# Nanobody design against a Bacteroides KilA-N domain protein

The target is a KilA-N domain protein from Bacteroides, with this sequence: MAELRILDFNGTQVSFVVGGRTVLVCVSELSKSLTKAQQPSRWLATKQAKELIRQISQMKRIQVESLVNVRHGGVINGTWMYAEVAVAYAKWLSPEIGKNCSEGIKEVIGVKTSK

The starting nanobody, numbered sequentially along its chain rather than by an antibody scheme, is: QVQLQESGGGLVQAGGSLRLSCAASGSLDSNFFVGWYRQAPGKQRELVAVIHGGSTKYADSVKGRFTISRDNAKNTVYLQMDSLRPEDTAVYYCNAASIFDPKADYWGQGTQVTVSS

Predicted complex (target, then binder):
Amino acid sequence: MAELRILDFNGTQVSFVVGGRTVLVCVSELSKSLTKAQQPSRWLATKQAKELIRQISQMKRIQVESLVNVRHGGVINGTWMYAEVAVAYAKWLSPEIGKNCSEGIKEVIGVKTSK
Amino acid sequence: QVQLQESGGGLVQAGGSLRLSCAASGSLDSNFFVGWYRQAPGKQRELVAVIHGGSTKYADSVKGRFTISRDNAKNTVYLQMDSLRPEDTAVYYCNAASIFDPKADYWGQGTQVTVSS
């Protein structure tokens, strides 16, 4: 059963959809207060992002179009990425944002961080 | 295939209430985001409210006045609109979409809401 979770990162609310062990992250909410150069479309255009997404697609046997989901004009809006892709984007933004995204994913799937 | 049918629109005085319904002809599982857009004459469509699972989101312009709810047994989503204002006048559209299947994105034909001053 899919579940919508909303987590707060320093005043920024970011949506997560959890279905079984699959997590989709609305990364456009993560980046909405950032510059145009930091938006998901800019990272997705890089050779590094395209190659990483291809590798994840092969390893997980998930079509590339399902790993990155761009929606407009409806009740689903924004750029949504599978967890591993979202973490890579968040790390590209900064180590701090990458850590927050990773911890958010662990929280919504119920994995606790060991000390 | 899912078909959506809006109902409950009409003419109402400012300060009044209406309840819109969006009935789905096919099964909408819990993965669907369902909600309402509206479009006033000469303006762009704007999101009004969304429900997914137990979570809701509202446009700032309707917070505290509108309530979205879902009856899974009837395959129907409702928009309760209270304290209506003339600026709420628009065609209200139901939209249902699945995050897991981009092709699953369905729209109703709309229902007119007119709020007189």
């Amino acid at each position: 059963m899919a579940e919508l979770r909303i987590l707060d990162f320093n005043g920024t609310q970011v949506s997560f959809v959890v279905g079984g062990r699959t997590v989709l992250v609305c990364v456009s909410e993560l980046s909405k207060s950032l510059t145009k150069a930091q938006q998901p479309s800019r990272w997705l255009a890089t050779k590094q992002a395209k190659e990483l997404i291809r590798q994840i697609s092969q390893m997980k046997r998930i079509q590339v179009e399902s790993l990155v989901n761009v929606r407009h004009g409806g009740v689903i809006n924004g750029t949504w990425m599978y967890a591993e892709v979202a973490v890579a984007y968040a790390k590209w933004l900064s180590p701090e944002i990458g850590k927050n995204c990773s911890e958010g994913i662990k929280e919504v799937i119920g994995v606790k961080t060991s000390k | 295939q899912v078909q959506l049918q809006e109902s409950g629109g009409g003419l109402v005085q400012a300060g009044g209430s209406l309840r819109l319904s969006c009935a789905a002809s096919g099964s909408l599982d819990s993965n669907f985001f369902v909600g309402w857009y509206r479009q006033a004459p000469g303006k762009q469509r704007e999101l009004v409210a969304v429900i997914h699972g137990g979570s809701t989101k509202y446009a700032d312009s309707v917070k505290g006045r509108f309530t979205i709810s879902r009856d899974n047994a009837k395959n129907t989503v409702y928009l309760q609109m209270d304290s209506l204002r003339p600026e709420d006048t628009a065609v209200y559209y139901c939209n249902a979409a699945s995050i897991f299947d981009p092709k699953a994105d369905y729209w109703g034909q709309g229902t007119q809401v007119t709020v007189s001053s």

Every structure and binding outcome here is a computational prediction, not a measurement.

## Trial 1

The starting design serves as the reference, and Asn95Ser and Ser98Asn edit its CDR3. Asn95 lies against target Val75 and hydrogen-bonds to its backbone, while the backbone of Ser98 bonds to target Arg71.

Following these edits, the complex shows greatly impaired predicted binding. No reliable pose emerges. Serine may be too short to reach Val75, though either edit could be responsible.

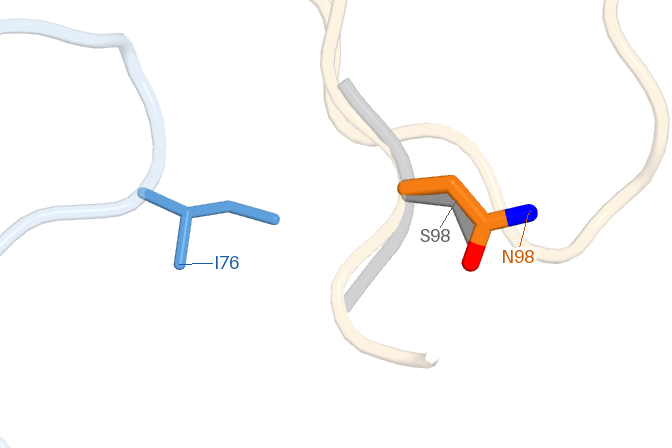
Ser98Asn near target Ile76, with the old side chain gray, the new one orange and the target blue. These views use one predicted model apiece and draw its polar contacts as dashes; some don't hold up in repeat predictions, and the text doesn't count them.

## Trial 2

Asn31Phe changes a CDR1 residue that touches target Ala2 and hydrogen-bonds to its backbone. Lys57Arg changes a CDR2 residue with no stable contact.

For this variant, the predicted strength of binding persists, and the reference stands. Phe31 rests on Ala2 without the hydrogen bond, and Arg57 finds no lasting partner. That bond appears to be replaceable.

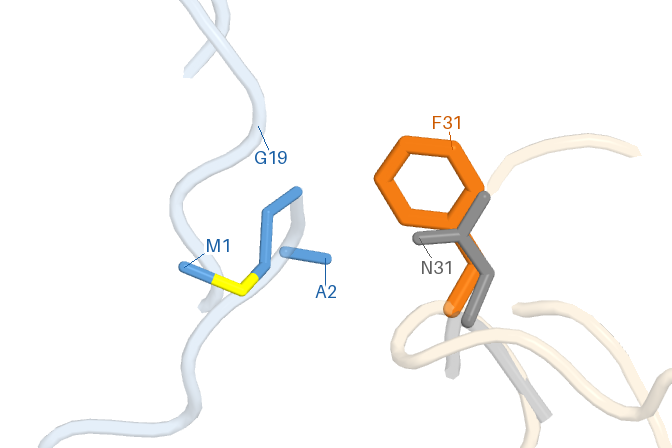
Asn31Phe with target Met1, Ala2 and Gly19.

## Trial 3

Asn31Asp, Ser98Arg and Phe100Ile come together. Asn31 bonds to target Ala2 and Ser98 to target Arg71, while Phe100, in CDR3, contacts target Ala2, Val17 and Leu24.

Against the target, this variant is predicted to perform worse than the reference. Its placement is uncertain. Possible costs include a positive charge near Arg71 and the loss of an aromatic ring from a hydrophobic patch.

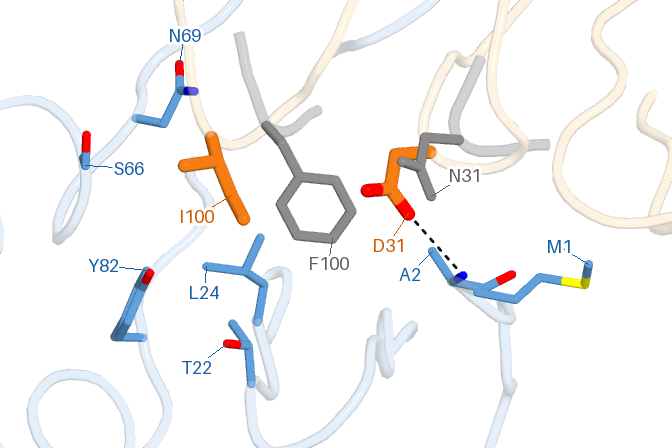
Phe100Ile and Asn31Asp with target residues including Met1, Ala2, Thr22 and Leu24.

## Trial 4

Ser30Asp and Asn31Val alter CDR1 residues that touch target Met1 and Ala2, respectively. Ser55Asp alters a CDR2 residue that grazes target Leu4.

If these edits are engineered into the binder, the target is expected to find it a looser partner. The same neighbors remain, but Val31 cannot make the side-chain hydrogen bond. Since Phe31 also lacked it, the new charges beside nonpolar residues may matter more.

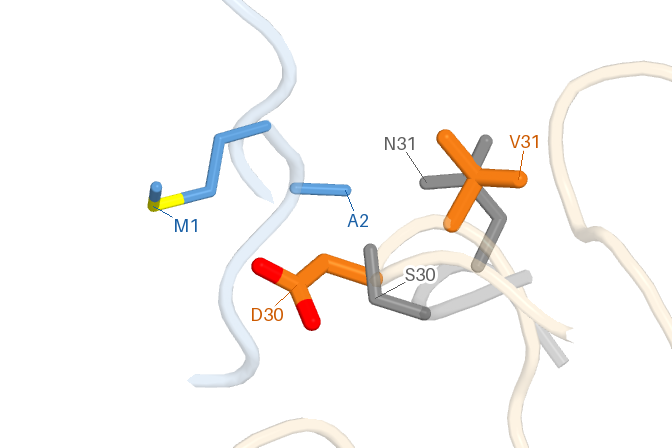
Asn31Val and Ser30Asp beside target Met1 and Ala2.

## Trial 5

Phe33Leu replaces the CDR1 ring that sits against target Val17, Val75 and Ile76. Ser98Ala changes the residue whose backbone bonds to target Arg71.

Following these edits, the modelled complex shows severely impaired binding, with no dependable pose. Alanine can still make backbone bonds, so suspicion falls on leucine, which may fill the hydrophobic site less well than phenylalanine.

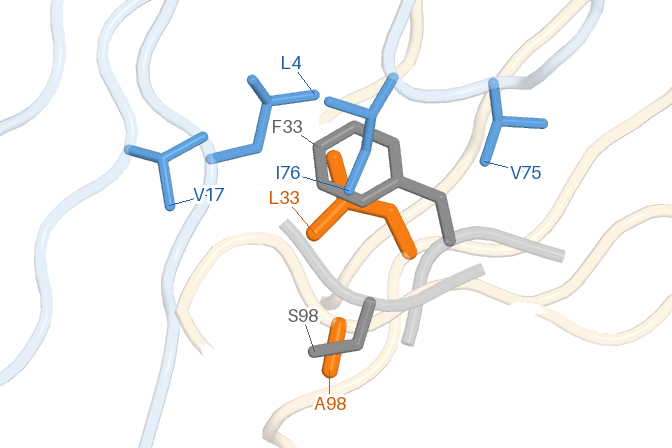
Phe33Leu and Ser98Ala with target Leu4, Val17, Val75 and Ile76.

## Trial 6

Phe32Asp in CDR1 joins His52Ala and Lys57Arg in CDR2. Of the old residues, only His52 has a steady contact, with target Leu4.

For this variant, the computed strength of binding grows, and it becomes the reference. Asp32 meets target Ala2, and Ala52 still touches Leu4. Arg57 lies on target Ile6 and forms a salt bridge with Glu29 in a target helix. Binder Ser55 also gains a hydrogen bond to the Leu4 backbone. Arg57 made no such contacts in trial 2, so the smaller residue at 52 may let CDR2 settle closer.

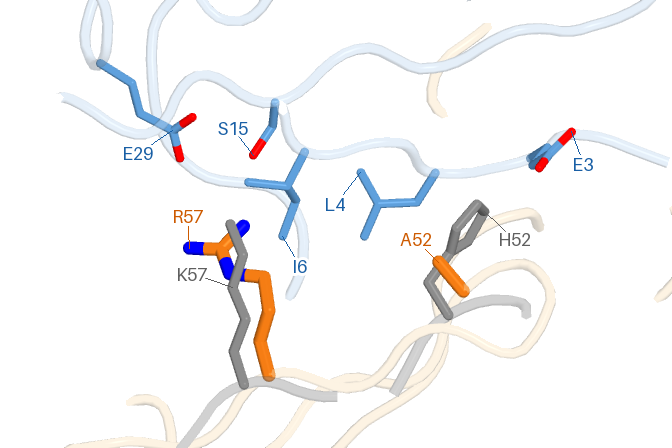
Lys57Arg and His52Ala with target Glu3, Leu4, Ile6, Ser15 and Glu29.

## Trial 7

Ser55Gln changes the residue now bonded to target Leu4. In CDR3, Ile99Thr replaces a side chain contacting target Val17, Leu24, Ile76 and Trp80, and Asp101Ile replaces one without a regular partner.

This variant is predicted to perform far worse than the reference, and it finds no convincing pose. Threonine is smaller and more polar than isoleucine, probably a poor match for that hydrophobic cluster, although the other edits may contribute.

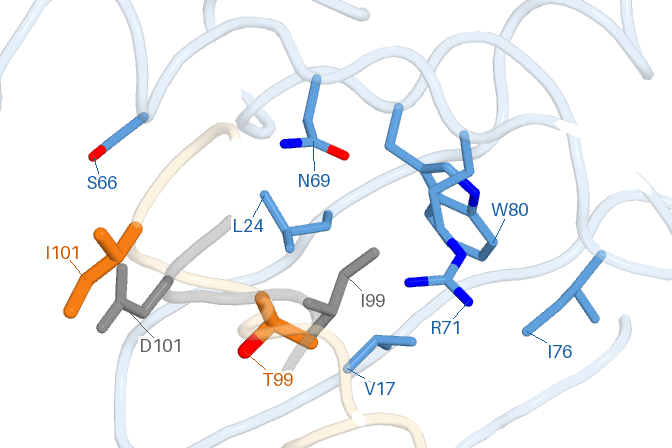
Ile99Thr and Asp101Ile with target residues including Val17, Leu24, Ile76 and Trp80.

## Trial 8

Ser55Gly removes the side chain that touches target Leu4 and bonds to its backbone. Ser98Asn returns to the position whose backbone binds target Arg71.

With these edits, the target is expected to find the binder a tighter partner, and both are carried forward. Gly55 only brushes target Glu3 and Leu4, but binder Ala52 now makes a backbone-to-backbone hydrogen bond with Leu4. Asn98 keeps the Arg71 bond, and binder Ile99 adds another. Glycine may give CDR2 the freedom to align with the target strand. Since Asn98 is tolerated here, Asn95Ser looks the likelier problem in trial 1.

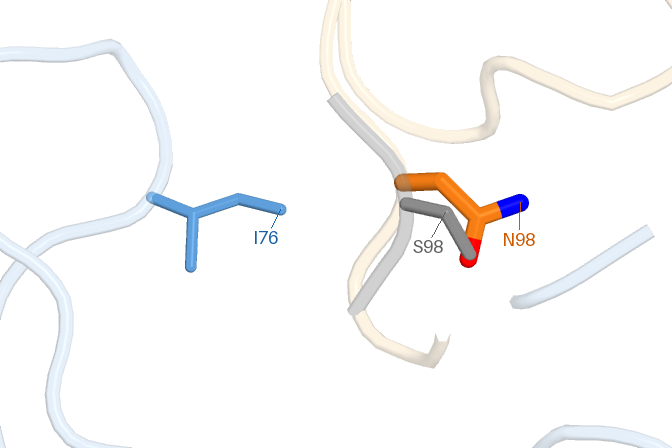
Ser98Asn shown with target Ile76.

## Trial 9

Gly54Ser adds a side chain where CDR2 grazes target Glu3. Phe100Tyr adds a hydroxyl to the ring resting on target Leu24.

Following these edits, the complex shows improved predicted binding and becomes the reference. Ser54 hydrogen-bonds to Glu3 through both backbone and side chain, while Tyr100 keeps the Leu24 contact. The new bonds are a plausible explanation, but neither edit is tested alone.

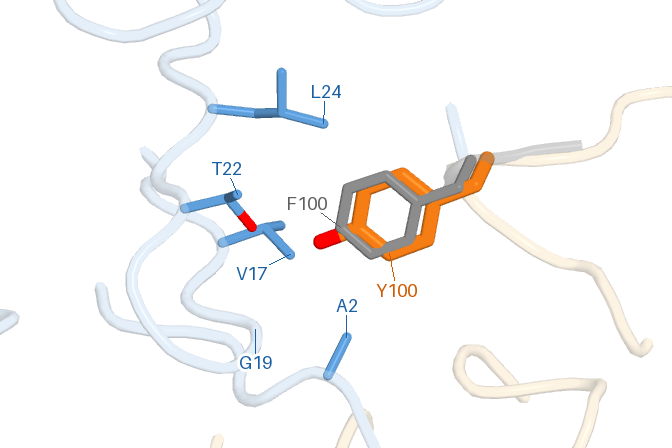
Phe100Tyr with target Ala2, Val17, Gly19, Thr22 and Leu24.

## Trial 10

Ser54Trp replaces the serine bonded to target Glu3. Ala97Met lengthens a CDR3 side chain lying against target Ile76.

For this variant, the predicted strength of binding shrinks sharply. No trustworthy pose is found. Both edits add bulk where a small residue already reaches the target, so crowding is a reasonable guess.

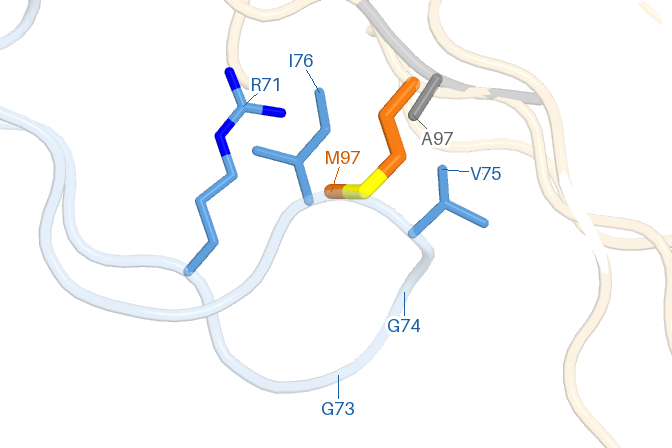
Ala97Met beside target Arg71, Gly73, Gly74, Val75 and Ile76.

## Trial 11

Gly35Lys changes a CDR1 position in slight contact with target Val75. Tyr100Lys replaces the ring on target Leu24.

Against the target, this variant is predicted to perform worse than the reference. The pose shifts: Lys35 reaches target Trp80, while Lys100 leaves Leu24 and just skims target Gly19. Binder Phe33 loses target Ile76, and framework Tyr37 loses target Gly73. Long, charged side chains seem ill suited to these nonpolar surroundings.

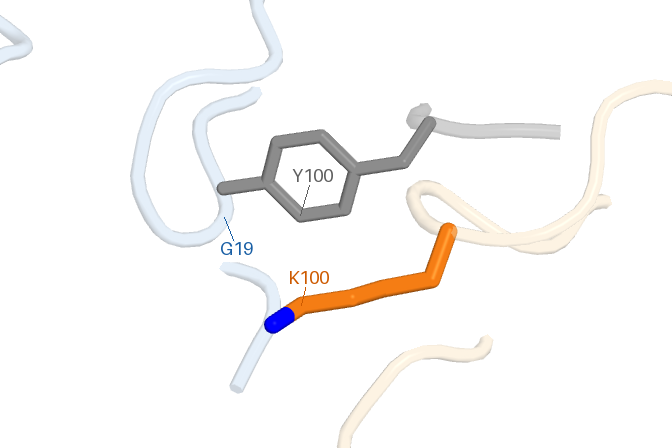
Tyr100Lys near target Gly19, with the old binder laid onto the new pose.

## Trial 12

Ala52Asn, Gly55Ser and Arg57Lys all lie in CDR2. Ala52 pairs its backbone with target Leu4, and Gly55 brushes target Glu3 and Leu4. Arg57 touches target Ile6, hydrogen-bonds to Ser15 and forms the salt bridge with Glu29.

With these edits, the target is expected to find the binder a much looser partner. Asn52 and Ser55 both touch Leu4 and bond to its backbone, but the backbone pairing disappears, as do the bonds from binder Ser54 to Glu3. Lys57 keeps Ile6 and Glu29 but loses Ser15. The new side-chain bonds apparently cannot replace the old arrangement.

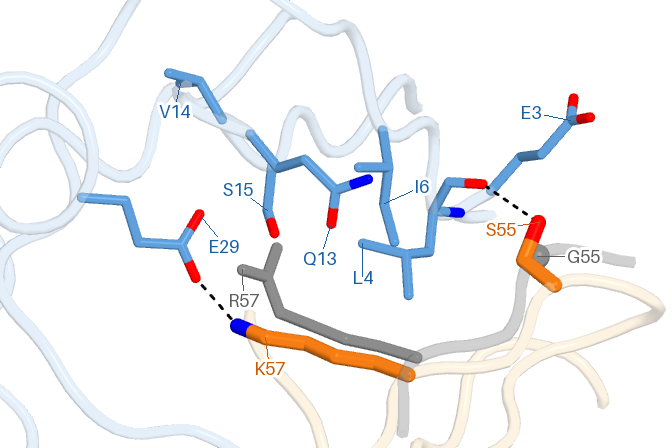
Arg57Lys and Gly55Ser with target residues including Glu3, Leu4, Ile6, Ser15 and Glu29.

## Trial 13

Ile99Pro changes the residue that contacts target Leu24, Ile76 and Trp80 and bonds through its backbone to Arg71. Pro102Leu changes a CDR3 neighbor resting on Arg71.

Following these edits, the modelled complex shows greatly impaired binding. Pro99 touches target Val17 and Ile76 but loses Leu24, Trp80 and the hydrogen bond. Leu102 contacts target Asn69 and Arg71. Proline has a short reach and no backbone NH, which may explain the losses, and moving a proline could also reshape the loop.

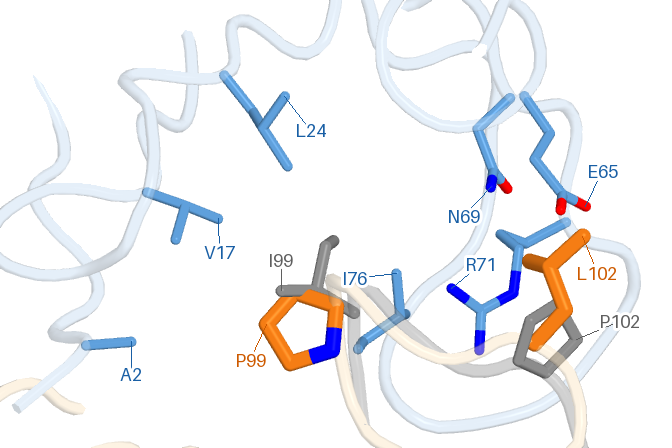
Ile99Pro and Pro102Leu with target residues including Val17, Leu24, Asn69, Arg71 and Ile76.

## Trial 14

Phe33Lys replaces the ring against target Val17 and Ile76. Thr56Met changes a CDR2 residue lightly touching target Leu4 and Ile6.

For this variant, the computed strength of binding falls steeply, and the pose is unresolved. Burying a charge among hydrophobic residues is probably costly. Together with trial 5, this suggests that position 33 needs its ring, though both trials include another edit.

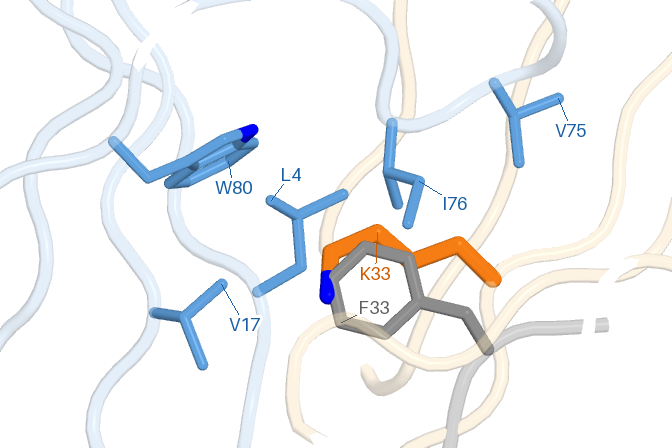
Phe33Lys with target Leu4, Val17, Val75, Ile76 and Trp80.

## Trial 15

Thr56Ser trims the residue grazing target Leu4 and Ile6. Arg57Lys changes the partner of target Ile6, Ser15 and Glu29.

This variant is predicted to perform on par with the reference, which stays in place. Ser56 retains the light contacts, and Lys57 keeps Ile6 and the salt bridge while giving up Ser15. Either long, positive side chain seems adequate here.

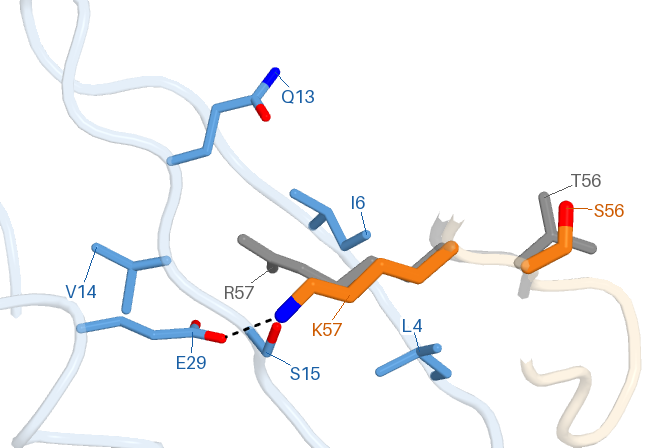
Arg57Lys and Thr56Ser with target residues including Leu4, Ile6, Ser15 and Glu29.

## Trial 16

Ala52Asn and Gly55Ser recur, this time with Arg57 retained. Ala52 supplies the backbone pairing with target Leu4, and Gly55 sits lightly against target Glu3 and Leu4.

If this pair is engineered into the binder, the target is expected to find it a far looser partner. Both new residues make only glancing contacts. The Leu4 pairing is lost, along with the backbone bond from binder Ser54 to Glu3. The pair is thus enough to account for trial 12, probably because the larger side chains disturb the fit of CDR2 against the strand.

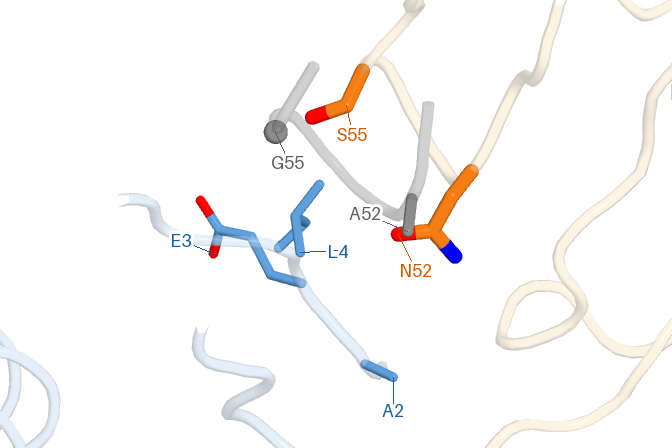
Ala52Asn and Gly55Ser beside target Ala2, Glu3 and Leu4.

## Trial 17

Gly55Asp, Arg57Ser and Asn95Asp are combined. Gly55 lies near target Glu3 and Leu4, Arg57 engages target Ile6, Ser15 and Glu29, and Asn95 bonds to the backbone of target Val75.

Following these edits, the complex shows severely impaired predicted binding and no credible pose. Each edit has a possible cost: Asp55 brings negative charge near Glu3, Ser57 cannot form a salt bridge, and Asp95 lacks asparagine's hydrogen-bond donor.

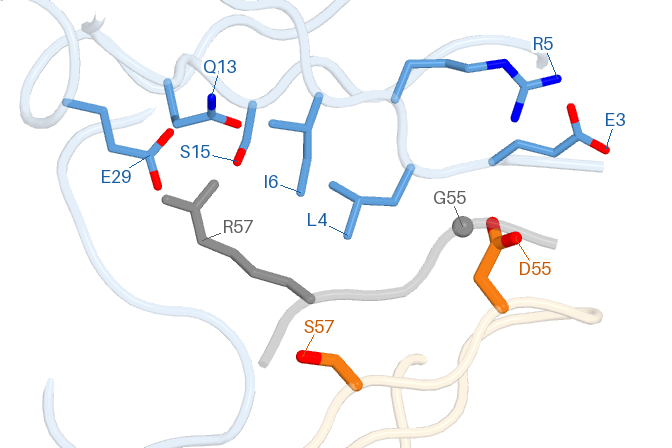
Arg57Ser and Gly55Asp with target residues including Glu3, Leu4, Ile6, Ser15 and Glu29.

## Trial 18

Asp29Ser and Asn31Ile edit CDR1. Asp29 grazes target Met1, and Asn31 has no steady contact in the current reference.

For this variant, the predicted strength of binding grows, making it the new reference. Neither Ser29 nor Ile31 makes a lasting contact with the target, so the contacts do not explain the gain.

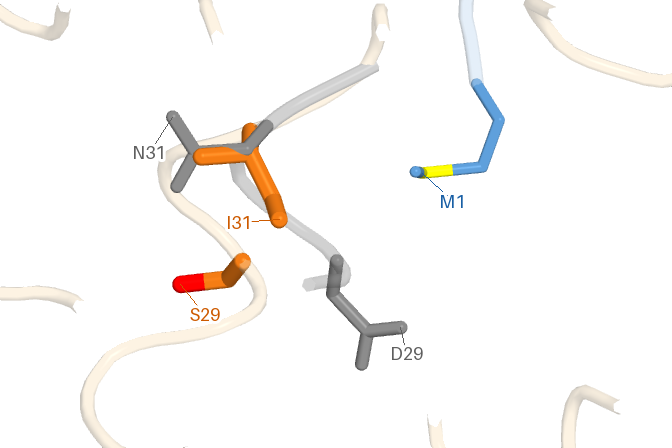
Asp29Ser and Asn31Ile near target Met1.

## Trial 19

Gly35Asp adds a charge at the position just touching target Val75. Ala52Ser adds a hydroxyl to the residue paired with the backbone of target Leu4.

Against the target, this variant is predicted to perform far worse than the reference. It has no reliable pose. As in trial 11, a charged side chain at 35 may fit badly beside Val75, but Ser52 could share the blame.

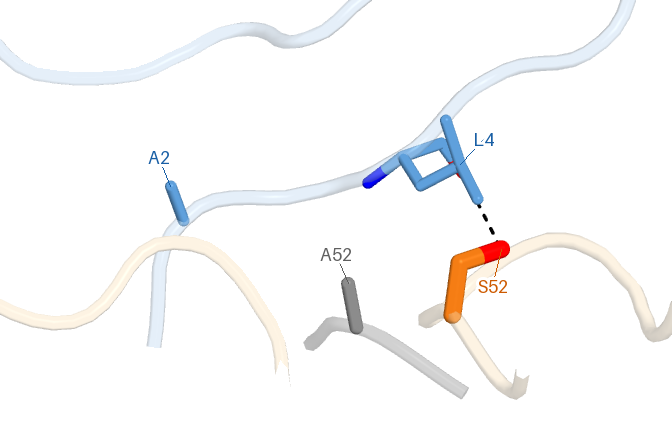
Ala52Ser beside target Ala2 and Leu4.

## The best design and what the target wants

The best design comes from trial 18. It carries Asp29Ser, Asn31Ile, Phe32Asp, His52Ala, Gly54Ser, Ser55Gly, Lys57Arg, Ser98Asn and Phe100Tyr, and is predicted to bind far better than the start, with a confidently modelled interface.

Its sequence is: QVQLQESGGGLVQAGGSLRLSCAASGSLSSIDFVGWYRQAPGKQRELVAVIAGSGTRYADSVKGRFTISRDNAKNTVYLQMDSLRPEDTAVYYCNAANIYDPKADYWGQGTQVTVSS

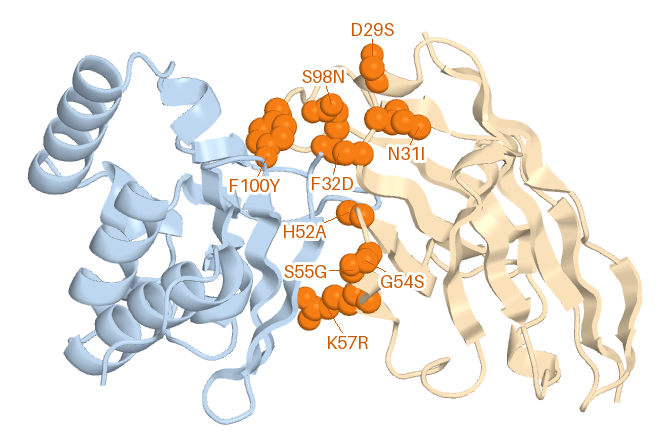
The whole final complex, with the target pale blue, the binder pale orange and the side chains that differ from the start as orange spheres.

The predictions favor hydrophobic cover for target Val17, Leu24, Ile76 and Trp80, supplied by binder Phe33, Ile99 and an aromatic ring at 100. In the final model, Tyr100 also hydrogen-bonds to target Thr22. The target loop from Arg71 to Ile76 is held by hydrogen bonds from binder Tyr37, Asn95 and the backbone at 98 and 99, with small Ala97 against Ile76.

Along target Ala2 to Leu4, the predictions favor a compact CDR2. Binder Ala52 and Gly53 pair backbone to backbone with the target, Ser54 bonds to Glu3, and position 55 is glycine. Once this loop is seated, arginine or lysine at 57 can reach target Glu29.

The changes to avoid in the binder are charge at 33, 35 or 100, smaller side chains at 33 or 99, replacement of Asn95, and added bulk at 52, 54, 55 or 97. Because every trial combines edits, these single-position preferences remain inferences from the predictions.